Mutating a minibinder against chorismate-pyruvate lyase

The target is a bacterial chorismate-pyruvate lyase: MPKYFTTNRTSLLPKTKNKFPINISGNWIDSRDIKVNCPWLESWLLDAGSLTERLQTHCQTFRLEVIGYQKHPVAPKDALKINCNPNKIVIREVVLLGDDTPWVFAHTIIPQVLFENGCSNLAKLGDEPLSNVIFSDANFLRQPFELTTLEINNSLLSDLSISTSQILWGRRSVFKYKEHKMMIEEVFLPSSPAYAGLKNLN

The starting binder has 86 residues: MSEEELPPEDREKYRQVMRLVEELNRNPRISAELRGVFRHGNHREFYVRINGMVQVFKVRRGRSYSKLDGRSFPREIREAVRRHIR

This is the structural model for those sequences.
Amino acid sequence: MPKYFTTNRTSLLPKTKNKFPINISGNWIDSRDIKVNCPWLESWLLDAGSLTERLQTHCQTFRLEVIGYQKHPVAPKDALKINCNPNKIVIREVVLLGDDTPWVFAHTIIPQVLFENGCSNLAKLGDEPLSNVIFSDANFLRQPFELTTLEINNSLLSDLSISTSQILWGRRSVFKYKEHKMMIEEVFLPSSPAYAGLKNLN
Amino acid sequence: MSEEELPPEDREKYRQVMRLVEELNRNPRISAELRGVFRHGNHREFYVRINGMVQVFKVRRGRSYSKLDGRSFPREIREAVRRHIR
């Protein structure tokens, strides 16, 4: 079921660390209980629509690089959140790039049962954006977002060989698919348009 | 945000959005607010926060072309959007 991604293209990500899963070490808080003081950033963190489609409007060239897409267990707390067997999981980690620059790191937790009995398009996904599967199938229902900040020295950045002087933001949401759930966690990386200074003033 | 802060070509969409916000806020379980408008060349993005999510209405040449995300919003909210956003 899970596939290793193989490409003839030159990766734009450093390969000095061959870690999978990289994971996101966040302190996830219900979006209603955390304050985002910048309306532009808030609009990205809480965007109910396709992140991939929005990112594509901000660049000339959009690419997705798969870090890994394979079976891997999850921590009991993550399994409880989506009511699944922690040892029957597929993890998918990707980086979304705009104009050859890393913009989003995504970590998706998918119970194996979704591959076997629910959504066959997940098995065929390969190097295409996960949002293509989610937003093309009305059986997917998004639950409210949780948010986290990530400190400038967090392990995600070192594992991706990215340096920054700013605190980063991540979001996660659970998608319900019939009687099953999966969870998507996304971190907006330093060069993301989510951090651009924008004029949304009142 | 007020209508006068927008160029004339964006004011009809602003009125559509504000009518939506007003209708949604009549339900005490819904909190809706226009958070801002982003201008990007010929595109506009109207950011409407509805409870804990943001619906972005993407507008080009006065027409909305954003998909309404039925998986993120209850039917009542989706129907209100269809009534007001063209």

All structures and binding outcomes here are computed, not measured.

The binder's strands lie against a target helix bearing Trp40, Glu42, Ser43 and Leu46, and against neighbouring Ala48. Its second helix reaches the target stretch from Ile134 to Arg142. Each candidate is made from the incumbent, the best design so far.

On binder strand 2, Tyr47 rests against target Trp40 and Ser43, while Arg49 touches target Leu46 and forms a salt bridge with Glu42. Following Y47R+R49M, how does binding compare?

Result: It is predicted to be worse. Arg47 misses Trp40, and Met49 keeps its neighbours but cannot pair charges. Either loss could matter.

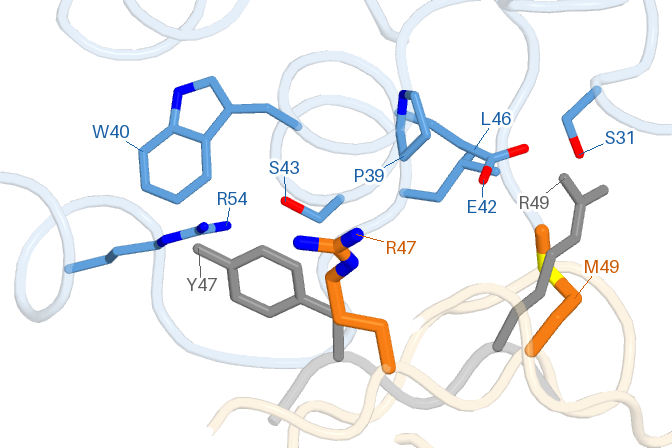
Y47R+R49M near target Trp40 and Glu42, with old side chains gray, new ones orange and target residues blue. Only one of the repeated predictions is pictured each time, with dashes for its possible hydrogen bonds; the text counts only contacts that most of the models share.

Binder Val56, on strand 3, grazes target Arg54, and loop residue Ser72 hydrogen-bonds to the target's Ala48 backbone. Imagine V56K+S72Y: how would affinity compare?

Result: Predicted affinity is roughly unchanged, and the incumbent stays. Lys56 pairs with target Asp47, a gain perhaps offset by positive Arg54 nearby and the loss of Ser72's bond.

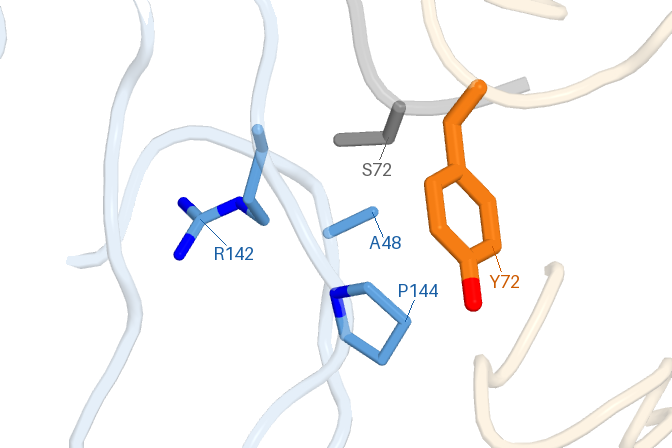
S72Y near target Ala48 and Arg142.

Binder Phe38, on strand 1, contacts target Trp40 and Leu198. Arg71, on helix 2, bonds to the target backbone at Ile134, Phe135 and Asp137. How does F38V+R71D change affinity?

Result: It probably lowers it. The model finds no reliable placement, but a smaller hydrophobic group and a reversed charge could each be costly.

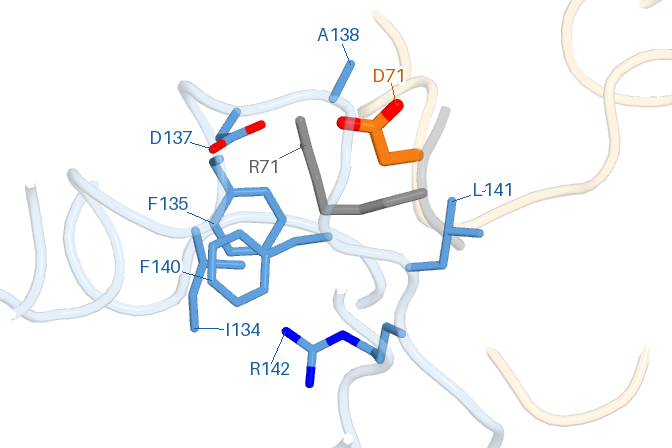
R71D near target Ile134, Phe135 and Asp137.

Binder Glu45, on strand 2, brushes target Trp40 and Arg54, while Ser72 bonds to target Ala48. What does E45T+S72T do to binding?

Result: It erodes predicted binding. Thr72 touches Ala48 without the hydrogen bond, and binder Met53 parts from target Arg142; both may contribute.

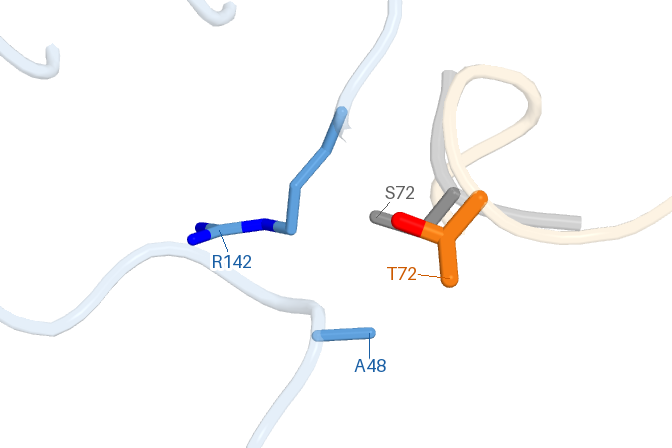
S72T beside target Ala48 and Arg142.

R49L+S72E replaces binder side chains that bond to target Glu42 and Ala48. Does it reduce affinity?

Result: Yes, computed affinity falls, with no dependable pose. Leucine cannot make Arg49's salt bridge, though the new glutamate may share the blame.

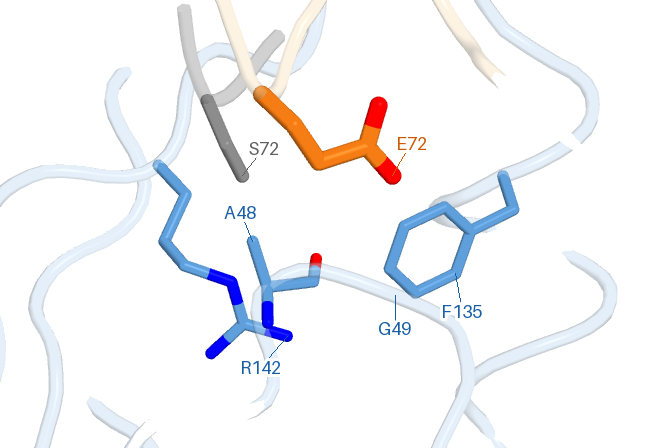
S72E near target Ala48, Gly49 and Arg142.

On strand 3, binder Val54 nestles against target Ser43 and Leu46 and makes backbone bonds with Leu46 and Ala48. Its neighbour Gln55 has no steady contact. Would skipping V54W+Q55L mean missing a better binder?

Result: No, predicted binding declines sharply. No convincing pose emerges; tryptophan may be too large where the backbones meet.

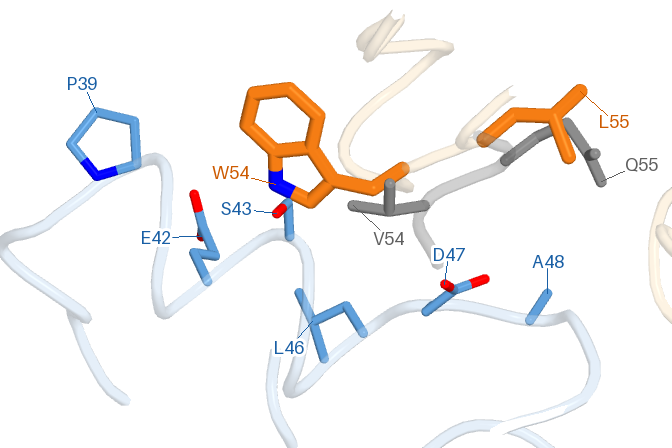
V54W+Q55L near target Ser43, Leu46 and Ala48.

On binder helix 2, Leu68 has no steady contact and Asp69 leans on target Phe135. Following L68S+D69Q, how does binding compare?

Result: It is predicted to be better, and this becomes the incumbent. Ser68 skims target Ser50, Glu53 and Phe135, Gln69 has no regular partner, and binder Glu45 gains a bond to target His58. Removing a charge beside an aromatic ring may help, but neither mutation is tested alone.

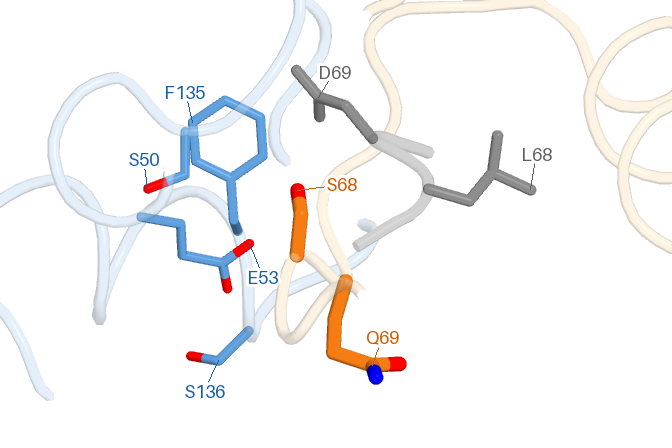
L68S+D69Q near target Glu53 and Phe135, with the old binder laid onto the new pose.

On binder strand 1, Val37 grazes target Lys199 and Leu201, while Arg39 makes no lasting contact. How would a version with V37E+R39F compare?

Result: Predicted affinity is lower. Neither new residue gains a contact, and binder Glu45 loses its links to target Arg54 and His58, suggesting an indirect effect.

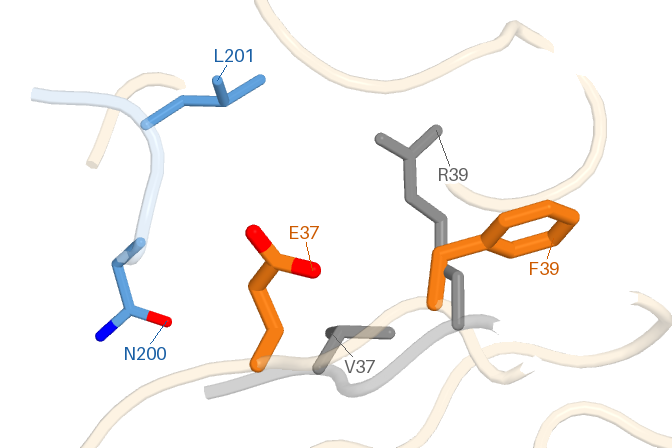
V37E+R39F near target Asn200 and Leu201.

Binder Arg35, on strand 1, and Arg49 both form salt bridges with target Glu42. How does R35N+R49F change affinity?

Result: It is expected to lower it greatly. The pose is uncertain, but depriving Glu42 of both positive partners is a likely cause.

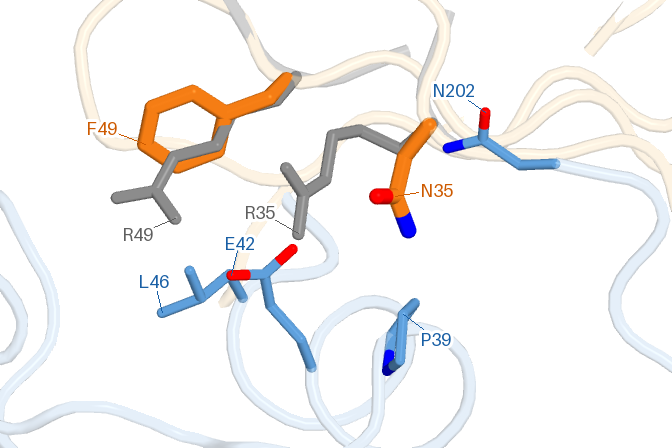
R35N+R49F near target Glu42 and Leu46, with the variant laid onto the earlier pose.

Neither binder Gln55 nor Gly70, on helix 2, steadily touches the target. What does Q55V+G70L do to binding?

Result: It greatly boosts predicted binding, and both mutations carry forward. Val55 only brushes target Ala48, and Leu70 has no steady contact. Yet the pose shifts, and binder His40 and Tyr47 gain hydrogen bonds to target Thr57 and Arg54, respectively. Valine suits strands and leucine suits helices, so the pair may stabilize the fold.

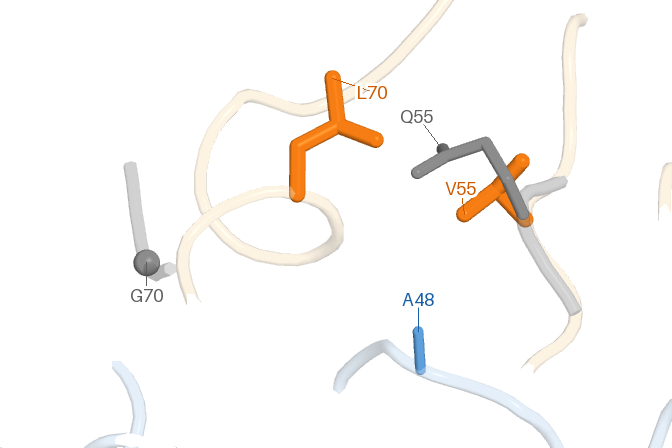
Q55V+G70L near target Ala48, with the old binder laid onto the new pose.

Binder Val55 and Ser68 now lightly touch target Ala48 and Phe135, respectively. Does V55F+S68F reduce affinity?

Result: Yes, modelled affinity drops steeply. Phe55 loses its light contact, while Phe68 settles against Phe135. The contacts do not explain so large a fall.

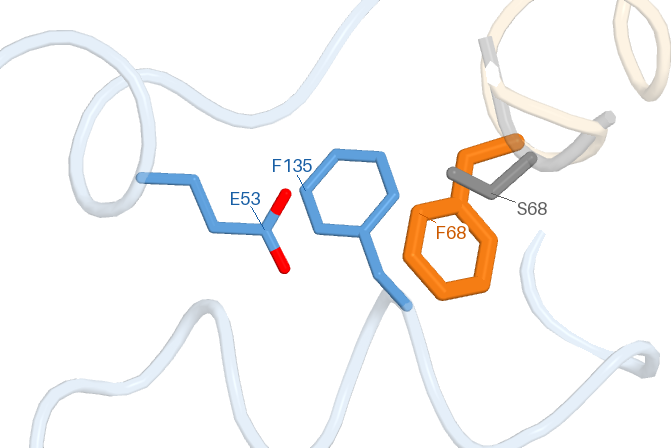
S68F near target Glu53 and Phe135.

Binder His40, on strand 1, meets target Thr57 and His58. Ser72 now lies against target Leu141 and bonds to the Arg142 backbone. Would passing over H40V+S72R mean missing a better binder?

Result: No, predicted binding declines. Val40 contacts target Trp40 instead, and Arg72 bonds to the target backbone at Ile134 and Phe140. These contacts apparently fail to replace the old ones.

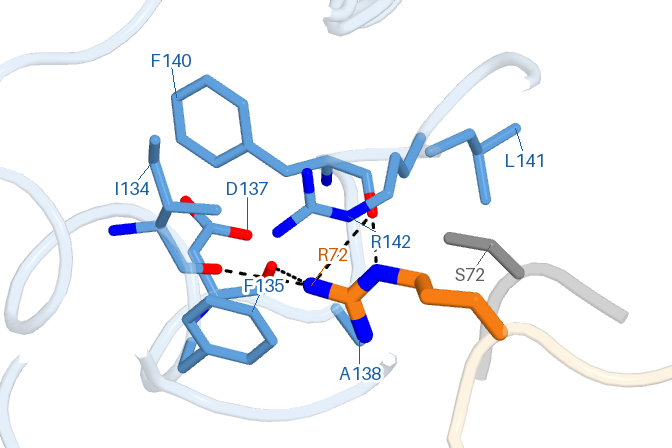
S72R near target Ile134, Phe140 and Arg142.

Binder Arg44, on strand 2, grazes target Leu201, while Arg71 bonds to the target backbone at Ile134, Phe135 and Phe140. Following R44L+R71M, how does binding compare?

Result: It is predicted to be far worse. Met71 still touches Phe135, but its side chain cannot donate hydrogen bonds to backbone carbonyls. That is a plausible cause, although R44L may contribute.

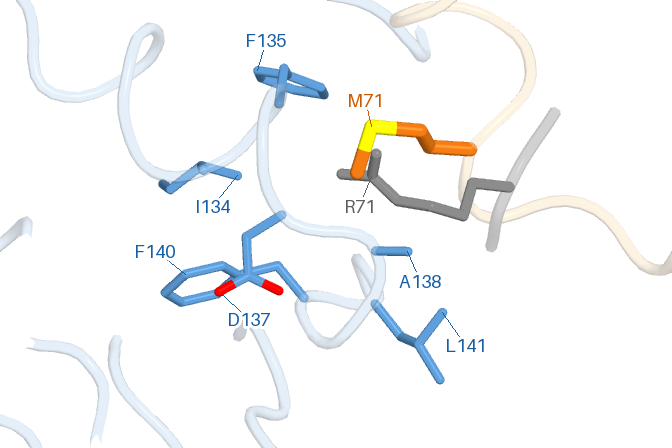
R71M near target Ile134, Phe135 and Phe140.

In the binder's loops, Gly62 has no steady contact and Ser72 meets target Leu141 and Arg142. Imagine G62T+S72E: how would affinity compare?

Result: Computed affinity is much lower. Glu72 keeps the Arg142 backbone bond but leaves Leu141, and Thr62 gains nothing. These modest changes explain little; perhaps the loop needs glycine's flexibility.

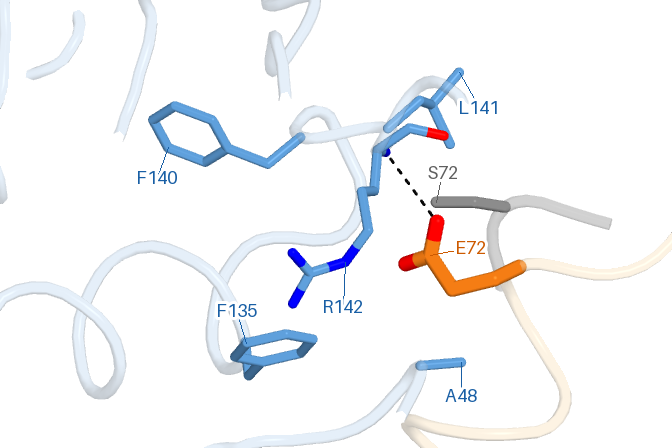
S72E beside target Leu141 and Arg142.

Binder Tyr65, in a loop, lacks a steady contact, while Gln69 now rests on target Ala48. How does Y65F+Q69S change affinity?

Result: It is predicted to lower it sharply. Ser69 loses Ala48, and binder His40 leaves target Thr57 and His58. The longer glutamine may help seat the binder.

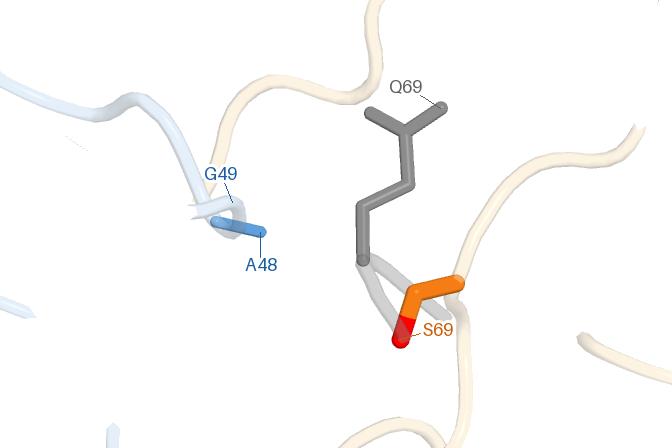
Q69S near target Ala48 and Gly49.

Q69S+H84V changes that same glutamine along with binder His84, on helix 3, which has no regular target partner. What happens to binding?

Result: Modelled binding erodes severely. Ser69 only skims the target, and His40 again loses its partners. The repetition points to Q69S without isolating it.

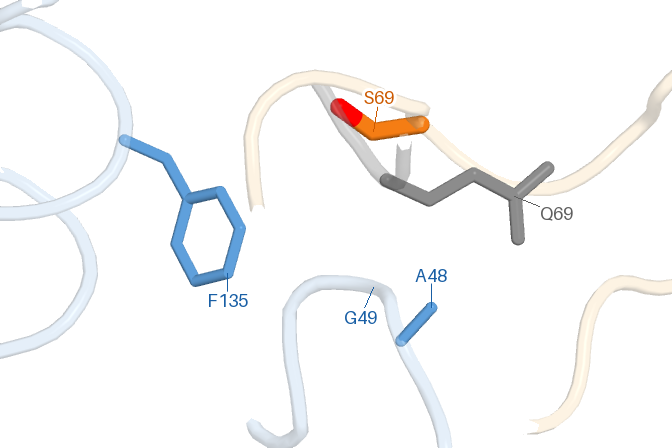
Q69S near target Ala48, Gly49 and Phe135.

Binder Val54 still contacts target Ser43, Leu46 and Ala48, and binder Tyr65 remains unengaged. Does V54G+Y65V reduce affinity?

Result: No, predicted affinity seems steady, and the incumbent stays. Gly54 keeps both backbone bonds, which may matter more than valine's packing. Binder His40 and Tyr47 lose their bonds to target Thr57 and Arg54, but new links from binder His40 and Glu45 to target His58 may compensate.

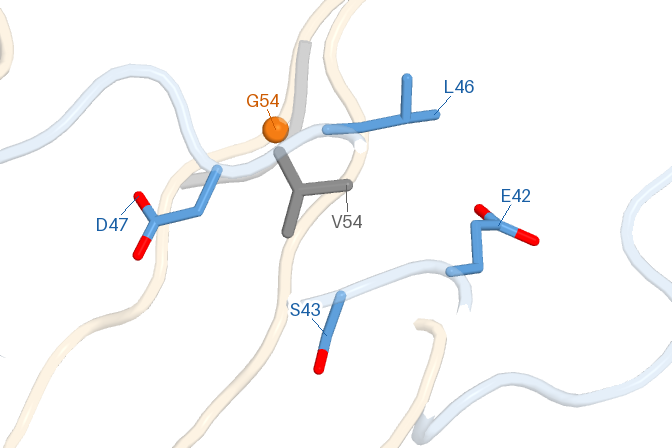
V54G near target Ser43 and Leu46.

The best design carries Q55V+L68S+D69Q+G70L and is predicted, with a confident interface, to bind far better than the start: MSEEELPPEDREKYRQVMRLVEELNRNPRISAELRGVFRHGNHREFYVRINGMVVVFKVRRGRSYSKSQLRSFPREIREAVRRHIR

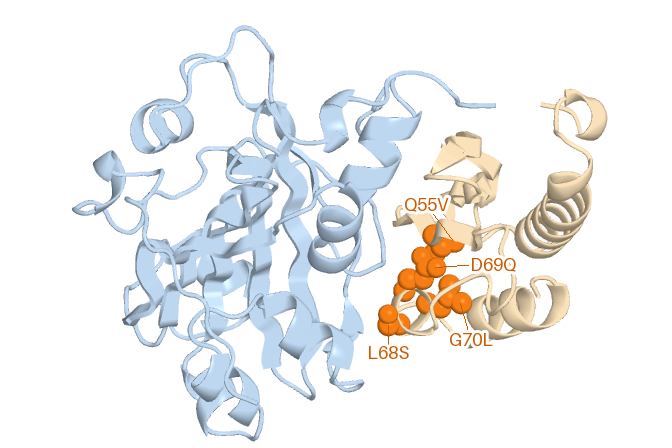
The final complex, with the target pale blue, the binder pale orange and the mutated side chains as orange spheres.

What does this target want? The predictions favor arginines at binder positions 35 and 49 facing target Glu42, and another at 71 bonding to the target backbone around Phe135. Binder position 54 supplies backbone bonds to target Leu46 and Ala48, and a small side chain appears sufficient.

The favored design also sets aromatic Phe38 against target Trp40, Tyr47 against target Arg54, His40 against target Thr57 and His58, and hydrophobic Met53 against target Ala48 and Phe145. It has polar Ser68, Gln69 and Ser72 in the binder, with Val55 and Leu70 apparently helping indirectly.

The predictions argue against removing those arginines, shortening Gln69, putting glutamate at 72, or placing large aromatics at binder positions 54, 55 and 68. Because every mutation comes with a partner, each of these preferences remains an inference.